Client: The target is a HEPN domain-containing protein: MHNSPLAADLLQLSQALADGAEPDQATLRRAVSTAYYAMFHCLCQTCADLFIGAEGSKAAWRQTYRALQHGFAKNACNLQDKKQGEILQKFPVEIRNFANQFYNMQLKRHNADYDPYVRVEQSAVVVDILTVREAIDQFENTTEKDKRAFASLVLFQRRD

The starting nanobody, numbered sequentially rather than by an antibody scheme, is: EVQLLESGGGEVQPGGSLRLSCAASGFDKDVRSDSWYRQAPGKQREWVSTILKRGPSQYAESVKGRFTISRDNAKNTLYLQMSSLRAEDTAVYYCAARLKDKYFGKNSTWDEGDYWGQGTLVTVKP

The predicted pose of the binder on its target:
Amino acid sequence: MHNSPLAADLLQLSQALADGAEPDQATLRRAVSTAYYAMFHCLCQTCADLFIGAEGSKAAWRQTYRALQHGFAKNACNLQDKKQGEILQKFPVEIRNFANQFYNMQLKRHNADYDPYVRVEQSAVVVDILTVREAIDQFENTTEKDKRAFASLVLFQRRD
Amino acid sequence: EVQLLESGGGEVQPGGSLRLSCAASGFDKDVRSDSWYRQAPGKQREWVSTILKRGPSQYAESVKGRFTISRDNAKNTLYLQMSSLRAEDTAVYYCAARLKDKYFGKNSTWDEGDYWGQGTLVTVKP
Repeated sequence: MHNSPLAADLLQLSQALADGAEPDQATLRRAVSTAYYAMFHCLCQTCADLFIGAEGSKAAWRQTYRALQHGFAKNACNLQDKKQGEILQKFPVEIRNFANQFYNMQLKRHNADYDPYVRVEQSAVVVDILTVREAIDQFENTTEKDKRAFASLVLFQRRD
Repeated sequence: EVQLLESGGGEVQPGGSLRLSCAASGFDKDVRSDSWYRQAPGKQREWVSTILKRGPSQYAESVKGRFTISRDNAKNTLYLQMSSLRAEDTAVYYCAARLKDKYFGKNSTWDEGDYWGQGTLVTVKP
């Protein structure tokens, strides 16, 4: 099992930001963004480890780690899209849950980062962080075969 | 219809304990998480603790180690076990339920589905 230390650190930071006494909107919005990036880096590491490996080229590993694109990965994780939903239904529930949370967190991160009128509620942020933690834990415990199939989905355009 | 009813509030001496309950009706299949909030006189409502239906929970820093949130899914009842109570814990305590998120399409903020109880007063005597 390969855990992402950066993803774990980001998630711990996100929780610390959200658990504080009466956090202001800037703090809560950073907690949302940080939780999203925990998921993003979890995926980045998964892709690099599965396609290149720790014993592979360091440059190729880093290139693969940095290949994940926010928008493409979001669209690949959209369970509500008819085509993507049908593809995602072929994965175990743990990967479908991760995909759903990744999609939702990226939308929430976008709003938290850019929309000056969005206000987030502390309990909603706490729910998001707990759900991200659960999703990452479950995802990391899936088989390498399933992770590799999912990594391919989020990195590479399908030809059909 | 959705209803939440808190109970278990009362007066207690510093260092004492109380157990709050929140009975929910009308939506037990749809609940994703439950939370406790509190509001002291003249202050803004503050978050106390949240539990997911699946069990993971989190606490505000001010209550960690002293309060325990739990849920009895069969009874659709949320609990808050409070111990080592202090004067600053005096407040009206509210439970809230958050419904399951829909699959998201266009609006990242629609997971607003919280329902609130009427509150139960906890008084920790000086």

Consultant: Every structure and outcome here reflects a computed prediction, with nothing measured at the bench.

Client: How does the binder fare with S33->A and Y103->P?

Consultant: It scores far below the starting design, which remains the incumbent. Binder S33 in CDR1 only grazes target V127, and binder Y103 in CDR3 has no stable partner. The variant cannot be placed reliably, which those sparse contacts don't explain.

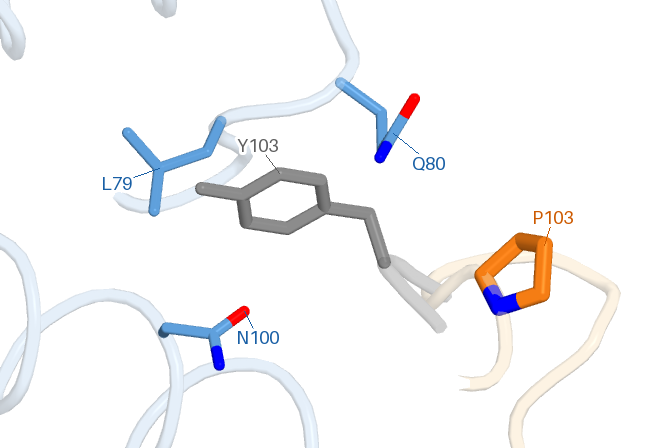
Binder Y103->P near target L79, Q80 and N100, with the old side chain gray, the new one orange and target residues blue. These views use one predicted model apiece and draw its polar contacts as dashes; the text goes by what most predictions agree on, which may be fewer bonds.

Client: What about R32->Y with R98->E?

Consultant: The calculation strongly disfavors them. In the incumbent, R32 in CDR1 hydrogen-bonds to target T131, and R98 in CDR3 forms a salt bridge with target E121. A glutamate facing E121 could be repelled, but with two mutations and no dependable pose, the cause is uncertain.

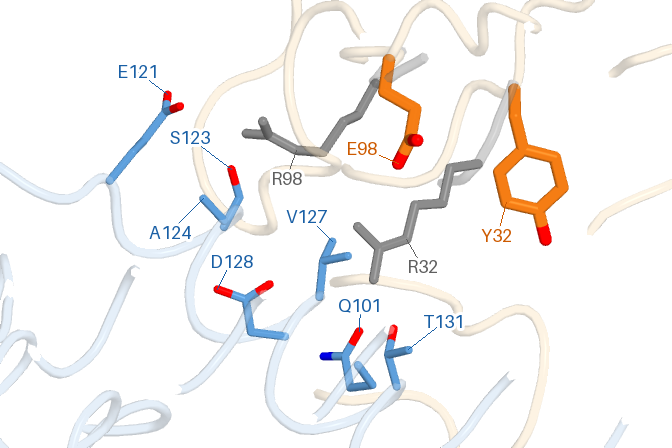
Binder R98->E and R32->Y, overlaid on the earlier pose, near target E121, S123, V127 and T131.

Client: And S33->L with Y103->V?

Consultant: This variant also falls far below the incumbent, and no clear binding mode emerges. Both pairs tried at these positions remove two hydroxyls and an aromatic ring. Those might support the binder's loop shapes, though the contacts offer no answer.

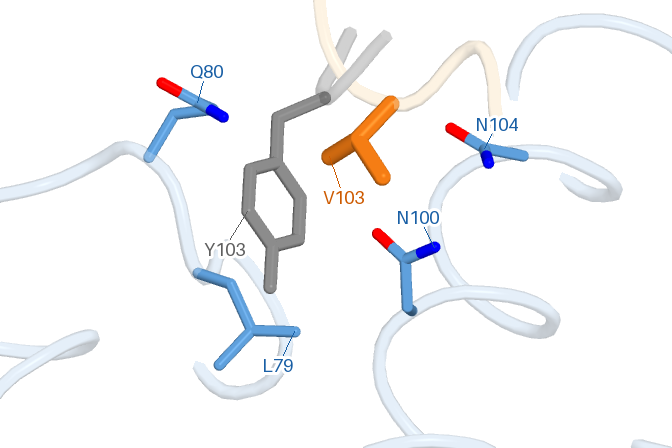
Binder Y103->V, overlaid on the earlier pose, near target L79, Q80, N100 and N104.

Client: What do R54->L and D111->S do?

Consultant: They score about level with the incumbent and aren't kept. Binder position 54 in CDR2 loses its salt bridge to target E134, while in CDR3, S111 brushes target A124 and W110 gains a hydrogen bond to target D128. Gains and losses may cancel.

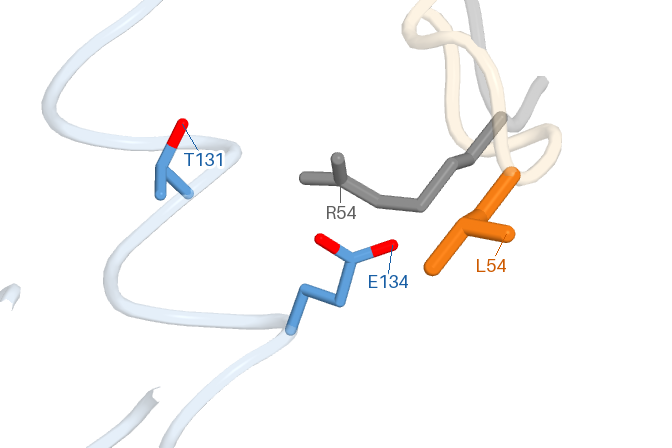
Binder R54->L beside target T131 and E134.

Client: How about L52->Y and F104->T?

Consultant: That pair is heavily disfavored. The incumbent's L52 in CDR2 rests against target V127 and L130, and its F104 in CDR3 against target Y103 and N104. The variant has no trustworthy placement; tyrosine may crowd one patch, or threonine may cover too little of the other.

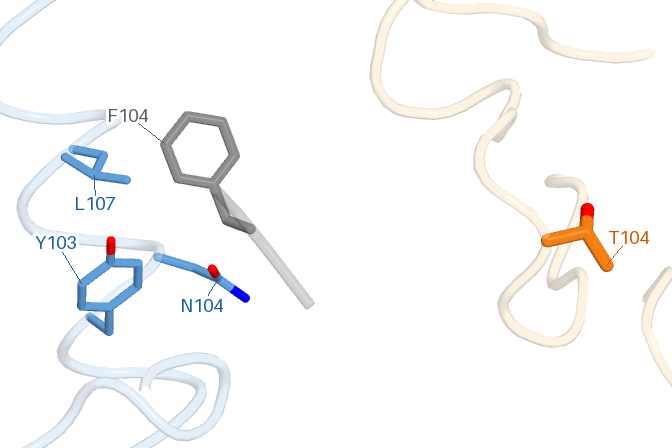
Binder F104->T, overlaid on the earlier pose, near target Y103, N104 and L107.

Client: What happens with R98->L and K106->N?

Consultant: The variant scores above the incumbent and replaces it. Binder position 98 trades its salt bridge with target E121 for nonpolar packing against A124 and V127, a helical surface that plausibly suits leucine. The binder shifts, bringing framework Q44 and W47 against target E22 and D19. Binder position 106 has no lasting contact before or after, but neither mutation is tested alone.

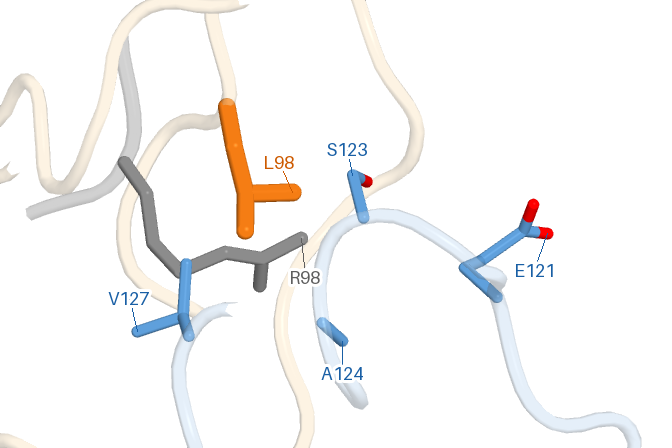
Binder R98->L among target E121, S123, A124 and V127.

Client: On that background, what of K102->D and F104->D?

Consultant: They score far below it. Neither CDR3 residue holds the target steadily in the incumbent. Afterward, binder D104 pairs with target R96, but in a different pose, so the added negative charge may be steering the loop elsewhere.

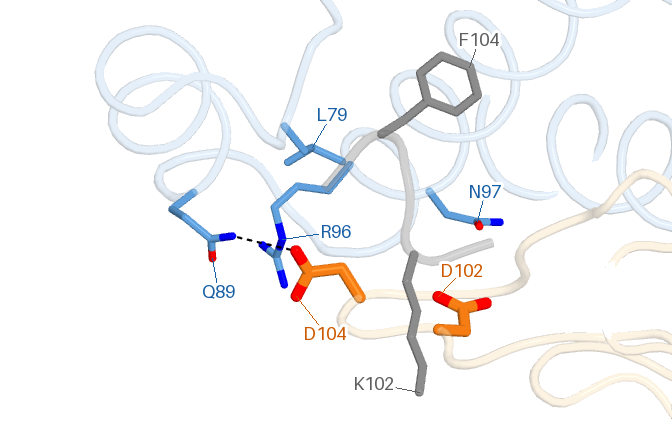
Binder F104->D and K102->D near target Q89, R96 and N97, with the old binder overlaid on the new pose.

Client: And N107->S with W110->F?

Consultant: The result is essentially a tie, so the incumbent stays. In CDR3, W110 lies against target K108, N111 and V118, whereas the smaller F110 keeps only K108. Binder position 107 swaps a glancing contact with target N100 for one with N111.

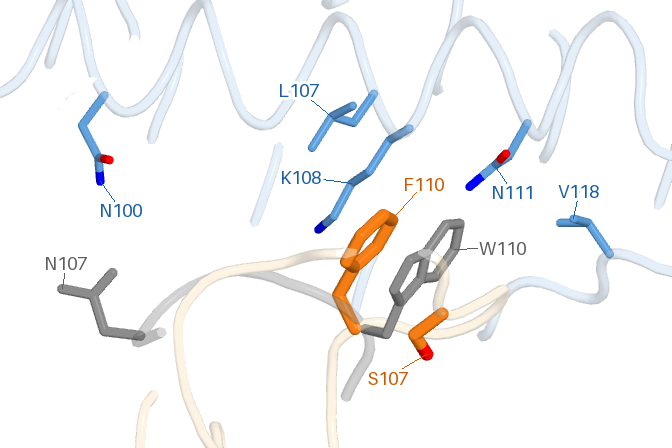
Binder W110->F and N107->S near target N100, K108, N111 and V118.

Client: What comes of L98->Y and D111->Y?

Consultant: They are strongly disfavored. Binder Y98 hydrogen-bonds to target S123 but gives up leucine's packing against A124 and V127, and binder Y111 finds no steady partner. The pose moves, breaking framework contacts from Q44 to target E22 and from E61 to target D19. Tyrosine may be too bulky for leucine's place.

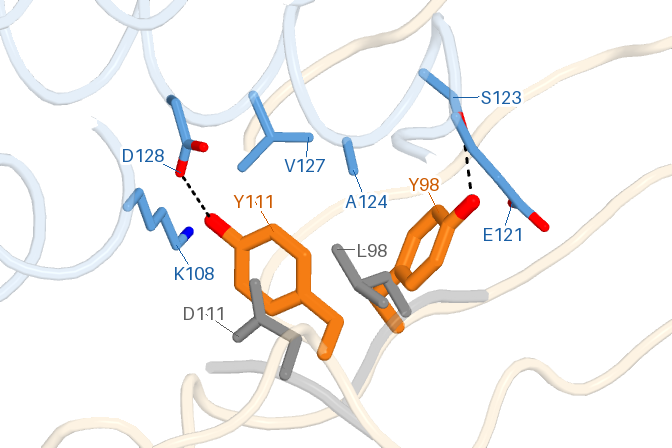
Binder L98->Y and D111->Y near target S123, A124 and V127, with the old binder overlaid on the new pose.

Client: Suppose D101->P accompanies W110->F?

Consultant: The calculation favors this variant, and both mutations carry forward. Binder F110 keeps tryptophan's contacts with target N111 and V118 and exchanges K108 for the nonpolar V120. Binder position 101 has no stable contact either way. Since W110->F only ties when paired with N107->S, proline may help by shaping CDR3.

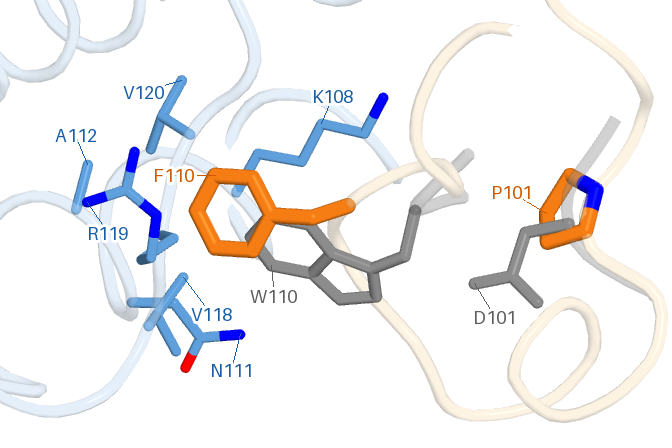
Binder W110->F and D101->P near target K108, N111, V118 and V120.

Client: How do P56->S and Y103->P compare?

Consultant: They score above the incumbent, and both are kept. Where binder P56 in CDR2 only skims target L130 and E134, S56 packs against the first and hydrogen-bonds to the second. Binder R32 and S33 gain contact with target V127 as binder L52 loses it. Binder P103 has no steady partner, and its presence here shows that an outcome can depend on the accompanying mutations.

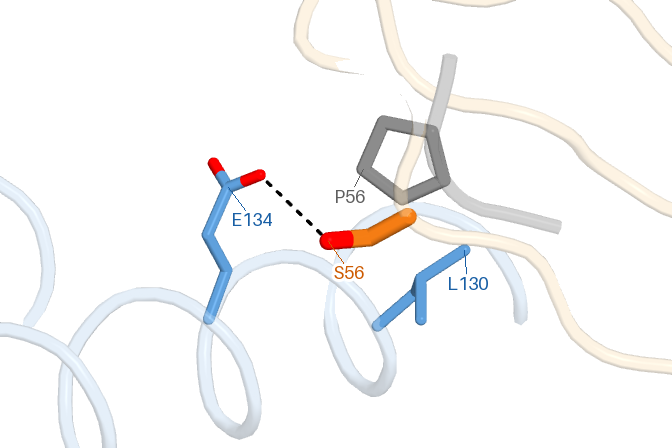
Binder P56->S beside target L130 and E134.

Client: What about N107->S with E112->G?

Consultant: This variant scores below the incumbent. The two CDR3 positions, previously without stable partners, gain backbone hydrogen bonds to target N104 and S123. However, the binder shifts and its S33, Q44 and E46 lose their packing against target V127, E22 and A21, which may outweigh the new bonds.

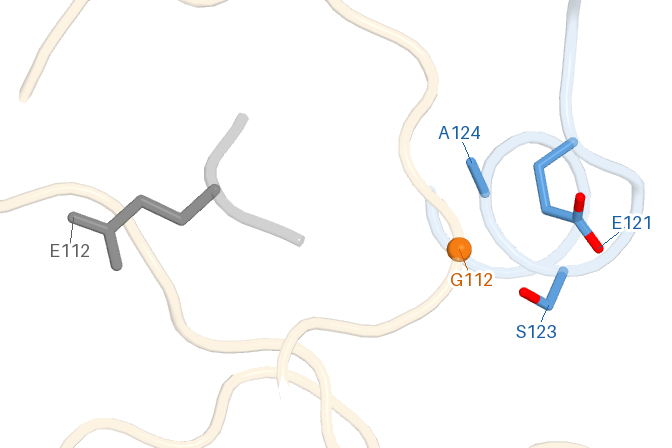
Binder E112->G near target E121, S123 and A124, with the old binder overlaid on the new pose.

Client: And R54->K with F104->R?

Consultant: The calculation disfavors them by a wide margin. The incumbent's R54 leans on target E134 and its F104 on target L107, while the variant has no reliable pose. Lysine preserves the charge, but arginine may be a poor substitute for a ring beside leucine.

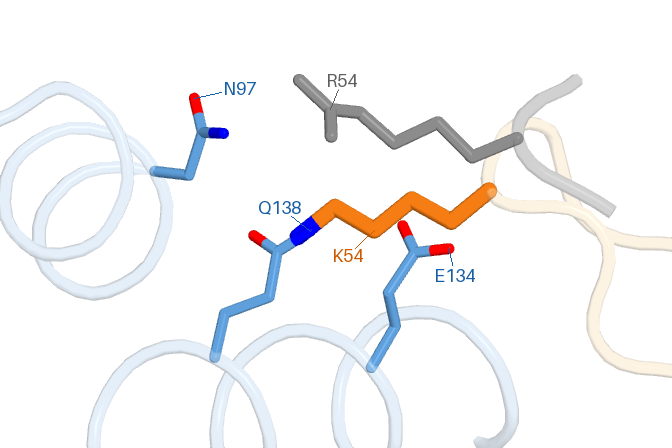
Binder R54->K, overlaid on the earlier pose, near target N97, E134 and Q138.

Client: Where do R32->Y and Q58->S land?

Consultant: Below the incumbent. Binder Y32 retains contact with target V127 and T131 but loses arginine's salt bridge to D128. In CDR2, S58 hydrogen-bonds to target Q15 and D19, replacing glutamine's packing against Q15. The pose also slides, costing framework contacts with target A21 and E22; either mutation could be responsible.

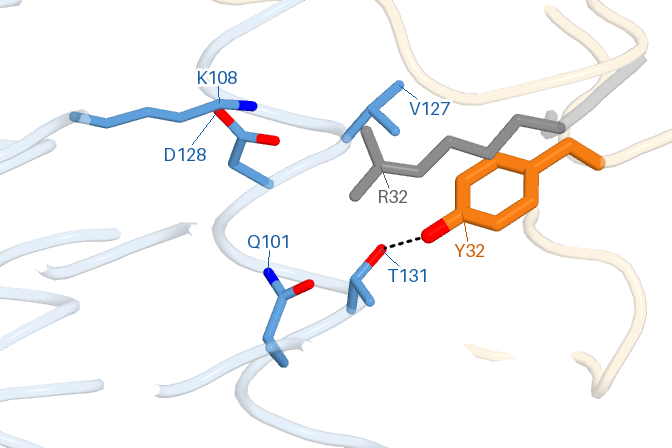
Binder R32->Y near target K108, V127, D128 and T131.

Client: What is the effect of R54->N and F104->V?

Consultant: They score far below the incumbent, with no convincing placement. The shorter side chains may fail to reach target E134 and L107. Every variant replacing binder F104 drops sharply, though each carries a second mutation.

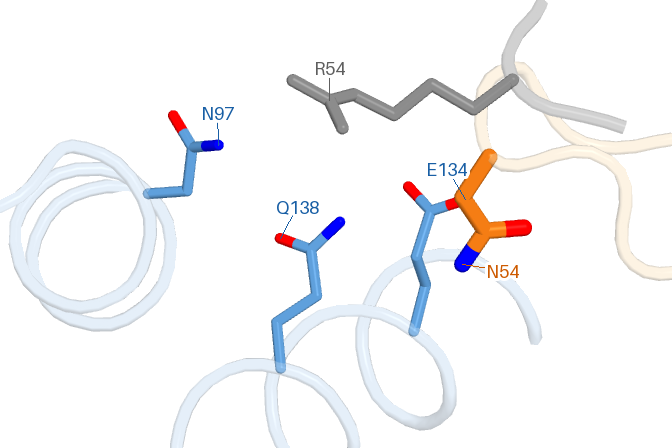
Binder R54->N, overlaid on the earlier pose, near target N97, E134 and Q138.

Client: How about L52->H with D111->E?

Consultant: That variant is heavily disfavored. In the incumbent, L52 sits against target L130 and E134, and binder D111 has no steady partner. Polar histidine may suit that spot poorly, but there is no dependable pose to check.

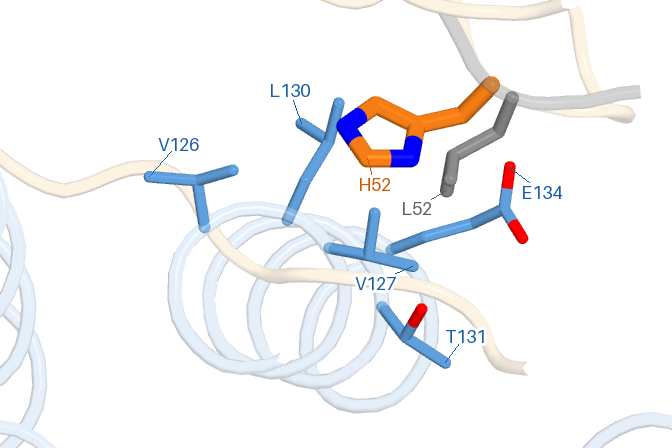
Binder L52->H, overlaid on the earlier pose, near target V127, L130 and E134.

Client: And L52->V with D111->K?

Consultant: It scores below the incumbent. Binder V52 touches target V127 instead of L130 and E134, while binder K111 makes no lasting contact. Binder R54 gains a salt bridge to target E134, but binder R32 loses its hydrogen bond to target T131. Valine keeps the nonpolar character yet may lack leucine's reach.

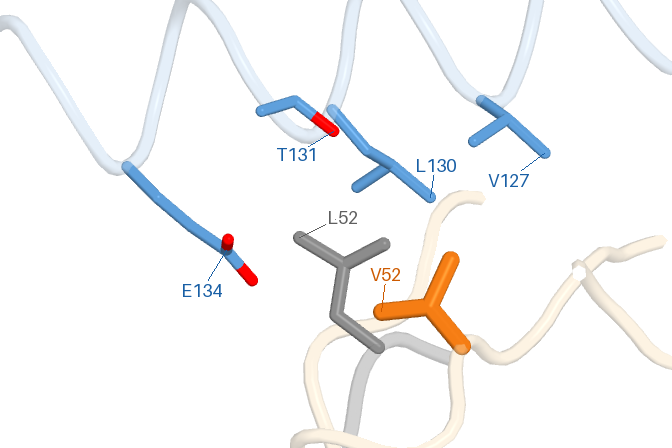
Binder L52->V among target V127, L130, T131 and E134.

Client: Which design is best overall?

Consultant: The one carrying P56->S, R98->L, D101->P, Y103->P, K106->N and W110->F. It scores far above the start, and its interface is predicted with confidence: EVQLLESGGGEVQPGGSLRLSCAASGFDKDVRSDSWYRQAPGKQREWVSTILKRGSSQYAESVKGRFTISRDNAKNTLYLQMSSLRAEDTAVYYCAALLKPKPFGNNSTFDEGDYWGQGTLVTVKP

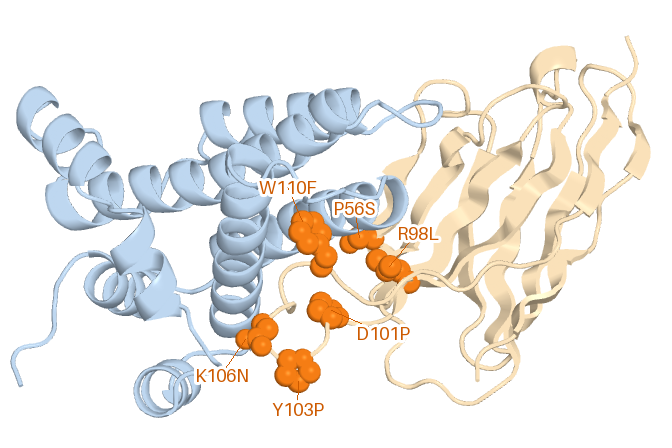
The final complex, with the target pale blue, the binder pale orange and side chains that differ from the start as orange spheres.

Client: So what does this target want from a binder?

Consultant: The predictions favor nonpolar packing edged with polar contacts. Along one target helix, that means leucines at binder 98 and 52 against target V127 and L130, an arginine at binder 32 reaching target D128 and T131, and a small hydrogen-bonding serine at binder 56 beside target E134. They also favor aromatic rings in CDR3, with F104 on target L107 and F110 on target V118 and V120. The framework takes part too, with binder Q44 through W47 and E61 holding the target loop from D19 to E22.

The calculation disfavors variants that replace binder L52, F104 or R32, or put glutamate or tyrosine at binder 98, and new hydrogen bonds don't rescue poses that lose framework packing on that loop. Because the mutations come in pairs, each single-position preference remains an inference.